A phenylalanine lies exposed on a strand of the target, a fibronectin type-III domain-containing protein from a Chloroflexota bacterium. Beside it runs a stretch rich in isoleucine and leucine, and charged side chains border this largely nonpolar site.

The target sequence was: MHLRSATIAPARSLDEPERKPVPPTGRAILITPEDGKYVDTLNPTFRWLSVGGATRYEVWWGEENHNTAGIPLISISTFAAVPVEKPLLIGVTYQWRVRGGNEAGWGPWSPEATFRVVAEPLVS

The starting design, a 68-residue minibinder, was: DKIMYVFFEDEDGNGYALQVEYSDDKKNFRIIAAFINPDGFPEYKIDIKKDPELYKIAKKIVKEVLKQ

Predicted complex (target, then binder):
């Protein structure tokens, strides 16, 4: 059972003298959901392109025109799904954005993209 | 205590999401739920402790995330 260790190319820095890292300076480029598109699931997957210098990403999403703090989602990949236990609402338009980060801190947020949920229930 | 989700994927493309509770000083944490998403989003809850290799990797990832 070989595993998931592949997803963490990280951290083998032993007694490396730490040069002072800086947070990533680039903004993530968002792939899906694309700005202005619909999603047909209550738990969509956010995907973005990697950011130079990032070892992790924070993903934020919220209802359009609501600026409330949420539970942070940290991904060490270039995608992440809305947690199954916190599904989105049908008919609601959401905003989302991503920032890359590393041990030195977070870089800038991407521009926001929007999407609207039109999920259909599973038919049994 | 604070809550976050930590997401990672395995080399087969399966996504995993961890619900993590951690202390304000980030020195202590526990994984309170785990989910597998074979298509890149969580689809169902798993008992991560039944897979010791995954559990070990998950704890290592959370530890790295909390170093920030």
């Amino acid at each position: 059972m070989h595993l998931r260790s592949a997803t963490i190319a990280p951290a083998r820095s032993l007694d490396e003298p730490e040069r002072k890292p800086v947070p990533p300076t680039g903004r993530a480029i968002l792939i899906t959901p694309e700005d202005g598109k619909y999603v047909d699931t209550l738990n969509p997957t956010f995907r973005w392109l990697s950011v130079g210098g990032a070892t992790r990403y924070e993903v934020w999403w919220g209802e359009e025109n609501h600026n409330t703090a949420g539970i942070p989602l940290i991904s060490i990949s270039t995608f992440a799904a809305v947690p199954v236990e916190k599904p989105l609402l049908i008919g609601v338009t959401y905003q989302w954005r991503v920032r890359g980060g590393n041990e030195a801190g977070w870089g800038p947020w991407s521009p926001e993209a929007t999407f609207r949920v039109v999920a259909e229930p599973l038919v049994s | 205590d604070k809550i976050m989700y930590v997401f990672f994927e395995d080399e087969d493309g399966n996504g995993y999401a961890l619900q993590v509770e951690y202390s304000d000083d980030k020195k202590n944490f526990r994984i309170i739920a785990a989910f597998i998403n074979p298509d890149g989003f969580p689809e169902y809850k798993i008992d991560i402790k039944k897979d010791p290799e995954l559990y070990k990797i998950a704890k290592k990832i959370v530890k790295e995330v909390l170093k920030q």

All structures and binding outcomes described here were predicted by computation, and none was measured in an experiment.

In the starting model, the binder's first strand paired with the target, its Tyr5 and Phe7 making backbone hydrogen bonds to target Pro72, Ile74 and Ile76. The binder's helix laid Ile61 and Val65 against those two isoleucines, and Phe35 on its third strand met target Val84 and Glu85. Each candidate was made from the best design at that point, called the parent, and every change refers to a binder position.

## Candidate 1: E64Q

E64Q scored below the parent. Glu64, in the helix, had hydrogen-bonded through its backbone to target Arg56, whereas glutamine only grazed that residue. The contacts did not show why a new side chain should disturb a backbone bond, or whether this caused the decline.

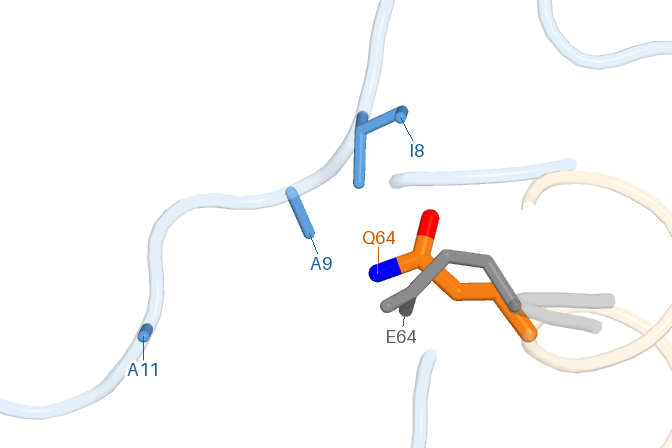
E64Q with target Ile8, Ala9 and Ala11, showing the old side chain in gray, the new one in orange and the target's residues in blue. The close-ups each come from a single predicted structure, whose polar contacts are dashed; only those that persist from model to model count as bonds in the text.

## Candidate 2: F7H+F8S+D10W+F35Y

F7H+F8S+D10W+F35Y came out far behind in the prediction, and the binder could not be placed reliably. Phe7 had rested on target Ser75, Phe79 and Ala80, and Phe8 on Ile76, while binder Asp10 had no lasting contact. Making both phenylalanines more polar plausibly stripped nonpolar surface from the paired strand, although the four changes could not be separated.

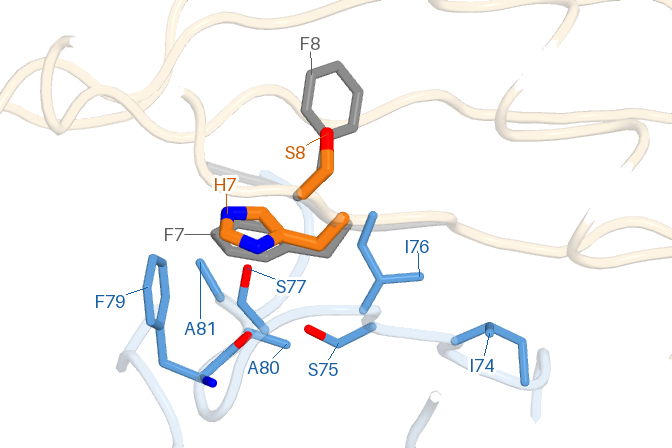
F7H and F8S with target Ile74, Ser75, Ile76, Phe79 and Ala80.

## Candidate 3: F7T+E9T

The F7T+E9T candidate was a poorer predicted binder than the parent. Threonine suits a strand, and Thr7 preserved the backbone bonds to target Ile74 and Ile76, but it no longer reached Phe79. Thr9 touched that target ring as Glu9 had. The result suggested that strand pairing could not make up for a missing aromatic side chain.

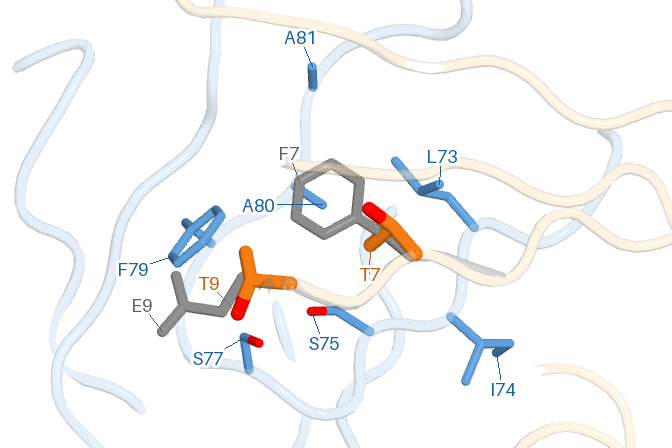
F7T and E9T beside target Ile74, Ser75, Ser77, Phe79 and Ala80.

## Candidate 4: V65Q

V65Q was predicted to be strongly deleterious. Val65 had sat against target Ile74, with its backbone bonded to Arg56, and the glutamine variant gave no dependable model of the complex. A longer, polar side chain was probably a poor match for the spot where the helix covered an isoleucine.

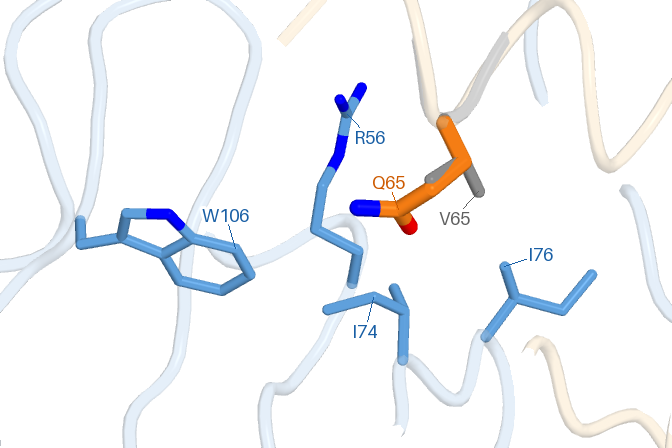
V65Q laid onto the parent's pose, with target Arg56, Ile74, Ile76 and Trp106.

## Candidate 5: I3L+G15E

I3L+G15E scored far above the starting design and became the parent. Leu3 touched target Ile71 just as isoleucine had. On the second strand, where glycine had made no stable contact, Glu15 formed a salt bridge with target Arg47 and leaned on Phe79. Binder Phe7 also gained target Leu73 and Ala81, and binder Glu9 left Phe79 to hydrogen-bond with Ser77. The new charge pair seemed the likeliest source of the gain, though neither change was tested alone.

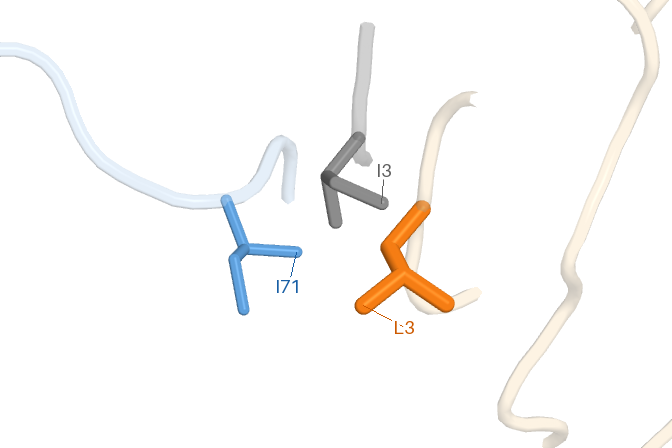
I3L next to target Ile71.

## Candidate 6: V6R+E15D+Q19V+I61L

By the score, V6R+E15D+Q19V+I61L was far inferior, and its placement on the target was uncertain. Binder Val6 and Gln19 had only brushed the target, whereas Glu15 had engaged Arg47 and Ile61 had covered Ile76. Aspartate keeps the charge but shortens the reach, and an arginine near target Ile74 may have been unwelcome. No one change could be blamed.

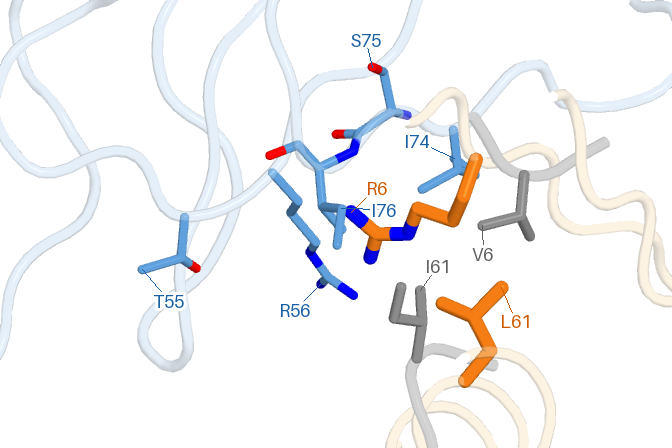
V6R and I61L superimposed on the parent's pose, with target Arg56, Ile74 and Ile76.

## Candidate 7: F35Y

F35Y came out ahead in the prediction and was carried forward. Phe35 had lain against target Val84, while tyrosine made only glancing contact with Glu85. A hydroxyl could suit a partly exposed position beside a carboxylate, but this model's contacts did not explain the gain.

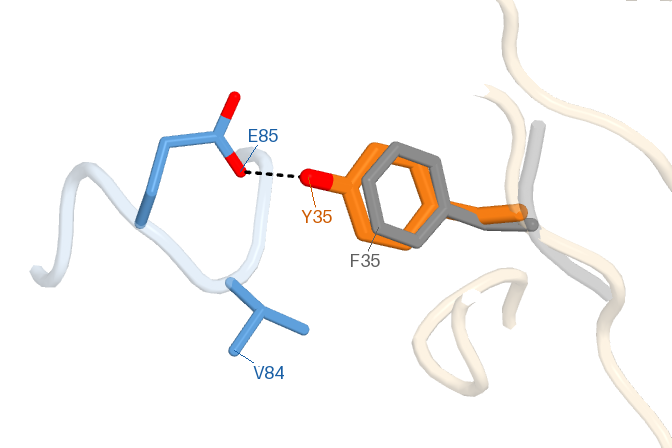
F35Y beside target Val84 and Glu85.

## Candidate 8: F7W+E43Q

F7W+E43Q made a much poorer predicted binder. Trp7 kept the strand pairing but lost target Leu73, and the salt bridge from binder Glu15 to Arg47 disappeared. In a binder loop, Gln43 stayed on target Val84 and added a hydrogen bond to the backbone of Val82. The larger ring may have shifted the binder enough to break the charge pair, although its effect was not isolated.

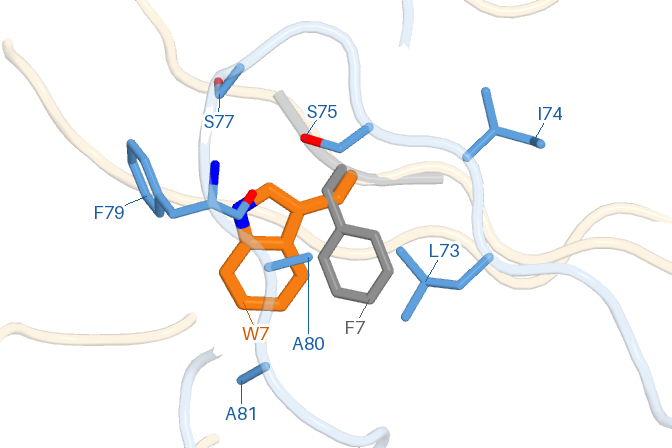
F7W among target Leu73, Ser75, Phe79, Ala80 and Ala81.

## Candidate 9: Y5M+V6W+E15I+G40A

With Y5M+V6W+E15I+G40A, the design scored far below the parent, and no trustworthy complex emerged. Tyr5 had contacted target Ile71, Leu73 and Pro83 and hydrogen-bonded to Glu85. Methionine lacks its ring and hydroxyl, and Ile15 cannot form a salt bridge with target Arg47. These were plausible causes, since binder Val6 and Gly40 had been marginal to the interface.

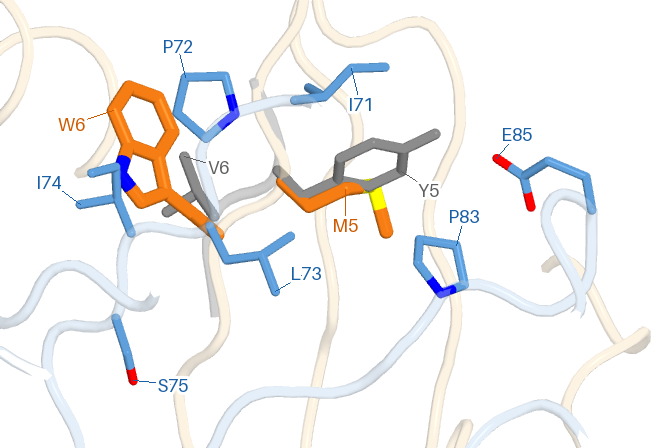
Y5M and V6W laid onto the parent's pose, with target Ile71, Leu73, Ile74, Pro83 and Glu85.

## Candidate 10: Y5I+E9Y+E15I+I61Y

Y5I+E9Y+E15I+I61Y was predicted to be highly deleterious, leaving the binding mode unresolved. The changes removed the side chains that had bonded to target Glu85, Ser77 and Arg47, and put a bulky ring where the helix met Ile76. Lost polar partners, crowding or both could have been responsible.

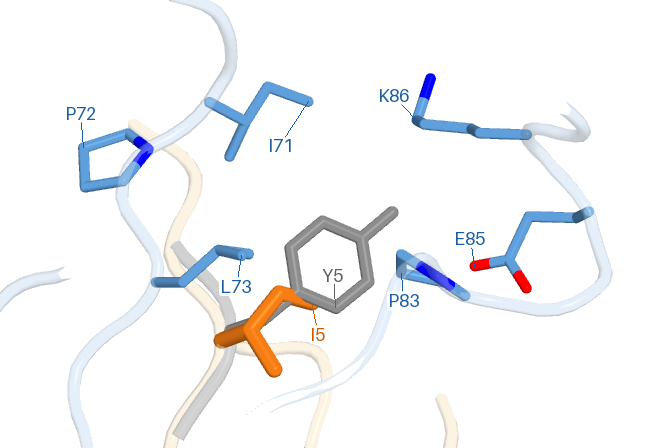
Y5I overlaid on the parent's pose, with target Ile71, Leu73, Pro83 and Glu85.

## Candidate 11: A17M+S23T+N37R+E43W

A17M+S23T+N37R+E43W was a better predicted binder and became the parent. Met17, on the second strand, reached target Pro83 and Val84, which alanine had not. Trp43 retained the Val84 contact and added target Phe79. Arg37, on the third strand, gained a hydrogen bond to target Thr45, despite lying near the like charge of Arg47, while loop residue Thr23 stayed out of the interface. Wider nonpolar coverage probably helped, but the credit belonged to the set.

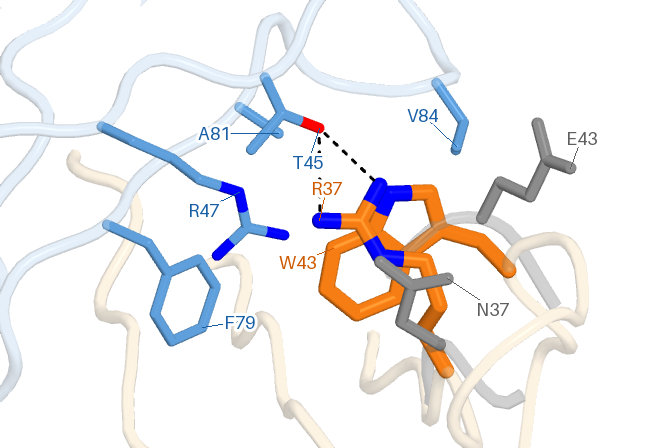
E43W and N37R with target Thr45, Arg47, Phe79, Ala81 and Val84.

## Candidate 12: Y16W+V65I

Y16W+V65I was predicted to be neutral, and the parent was retained. Position 16 skimmed target Phe79 with either ring. Ile65 touched target Ile76 as well as Ile74, but contacts from binder Glu9, Trp43 and Glu64 to Ser77, Phe79 and Arg56, respectively, were lost. Position 65 appeared to accept a larger side chain that remained nonpolar.

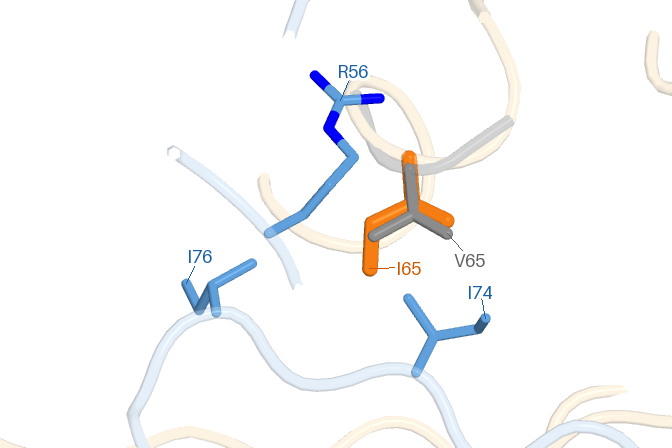
V65I beside target Arg56, Ile74 and Ile76.

## Candidate 13: L3Y

L3Y scored about level with the parent and was not adopted. Leucine had rested on target Ile71, whereas tyrosine only brushed Ile71 and Pro72. Close packing at this end of the first strand seemed to matter little.

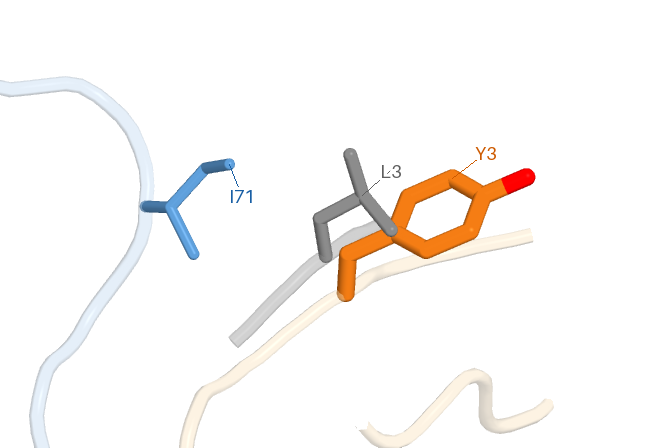
L3Y next to target Ile71.

## Candidate 14: F7Y+E15A+R37H+I61E

The prediction put F7Y+E15A+R37H+I61E far behind. Tyr7 maintained the strand pairing but lost target Leu73, Ala15 gave up Arg47 and Phe79, and His37 gave up Thr45. Glu61 still met target Ile76, now setting a charge against a hydrocarbon. A hydrogen bond that binder Tyr35 made to Glu85 in this parent also vanished. Several of these losses probably added together.

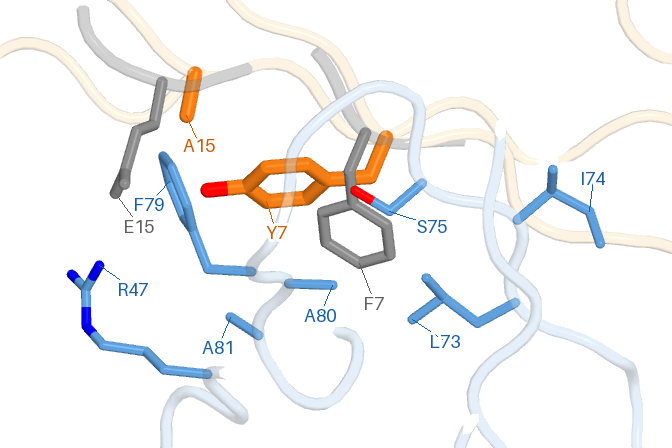
F7Y and E15A with target Arg47, Leu73, Ser75, Phe79 and Ala81.

## Candidate 15: I61V

I61V left the score essentially unchanged, so the parent stood. Valine covered target Ile76 as isoleucine had, suggesting that a slightly smaller branched, nonpolar residue sufficed at this helix position.

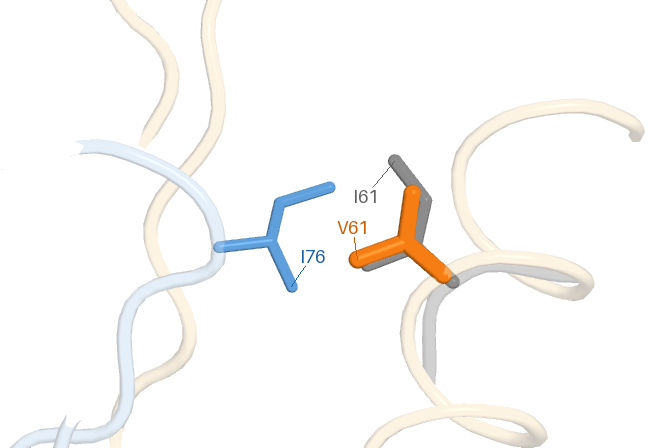
I61V against target Ile76.

## Candidate 16: F7V

F7V was inferior by the score. Valine kept the backbone bonds and still touched target Leu73, Ser75 and Ala80, but fell short of Phe79 and Ala81. The polar links from binder Glu9, Glu15 and Tyr35 to target Ser77, Arg47 and Glu85 were lost too. This single change suggested that the phenyl ring both filled its own site and positioned the surrounding interface.

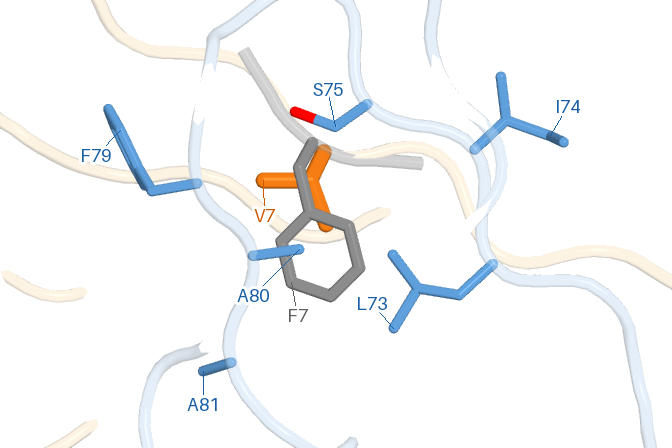
F7V among target Leu73, Ser75, Phe79, Ala80 and Ala81.

## Candidate 17: F7L+Y35R

F7L+Y35R came out behind the parent in the prediction. Leu7 reached target Phe79 but not Leu73 or Ala81. Arg35 formed a salt bridge with target Glu85 but left Val84, and binder Glu15 and Arg37 lost their bonds to Arg47 and Thr45. The new charge pair apparently did not compensate.

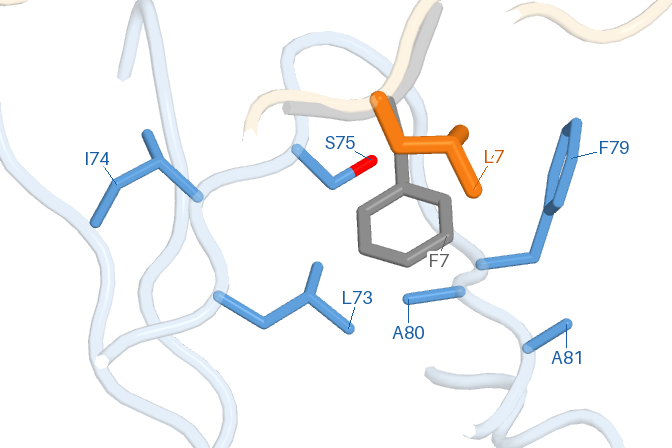
F7L with target Leu73, Ser75, Phe79, Ala80 and Ala81.

## Candidate 18: V6I+E64K

V6I+E64K scored much like the parent and was not kept. Ile6 remained at the fringe of target Ile74, and Lys64 lost the backbone bond to Arg56. That bond had also been lost in the poorer E64Q candidate, so neither it nor the negative charge offered a consistent explanation at position 64.

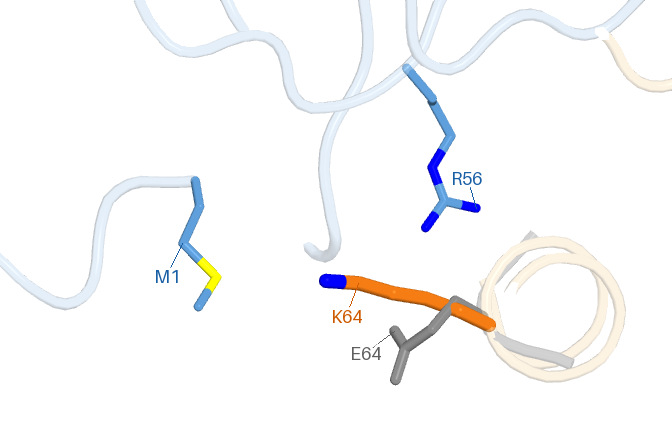
E64K with target Met1 and Arg56.

## Candidate 19: E15Q+R37N

E15Q+R37N was predicted to be deleterious. Gln15 still lay against target Phe79 but, being uncharged, made no salt bridge with Arg47, and Asn37 no longer engaged Thr45. Because glutamine is close to glutamate in shape, the lost polar interactions were the probable cause, in unknown proportions.

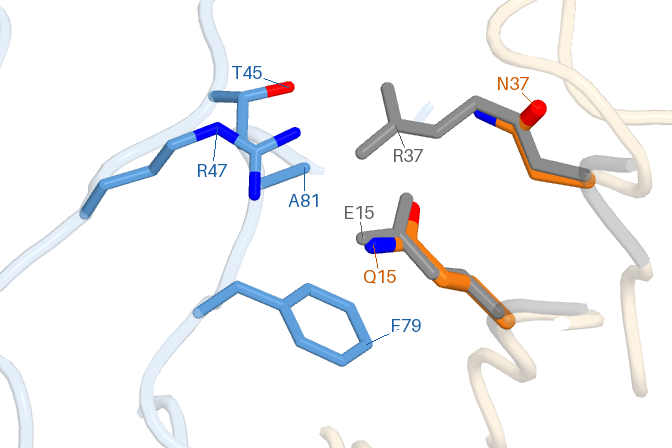
E15Q and R37N with target Thr45, Arg47, Phe79 and Ala81.

## The final design and the target's preferences

The best design was candidate 11, which carried I3L+G15E, F35Y and A17M+S23T+N37R+E43W. It was a far better predicted binder than the start, and its interface was modelled with confidence.

Its sequence was: DKLMYVFFEDEDGNEYMLQVEYTDDKKNFRIIAAYIRPDGFPWYKIDIKKDPELYKIAKKIVKEVLKQ

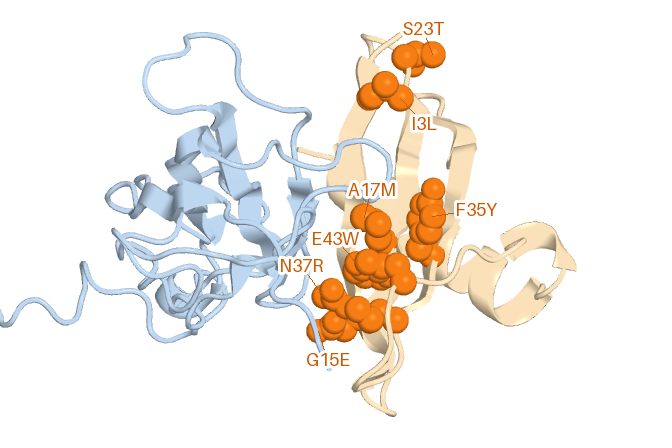
The whole final complex, with the target in pale blue, the binder in pale orange and the side chains that differ from the start as orange spheres.

The predictions favored a binder strand paired with target Pro72 to Ile76 and carrying Tyr5 and Phe7. Every candidate that replaced Phe7 fell behind, whether the substitute was smaller, larger or more polar, though only valine was tested alone. Tyr5 and Phe8 were replaced only alongside other changes, so the case for them rested mainly on their contacts.

Around that strand, the predictions favored glutamate at binder position 15 to pair with target Arg47, and tyrosine at 35 beside Glu85. Met17, Arg37 and Trp43 were favored as a group, offering nonpolar bulk to target Phe79, Pro83 and Val84 and a hydrogen bond to Thr45. On the helix, isoleucine or valine at 61 and 65 suited target Ile76 and Ile74, while binder positions 3 and 16 tolerated the aromatic substitutes tried. The changes to avoid, by these predictions, were replacing Phe7, removing the charge at 15, and placing polar side chains over the target's isoleucines.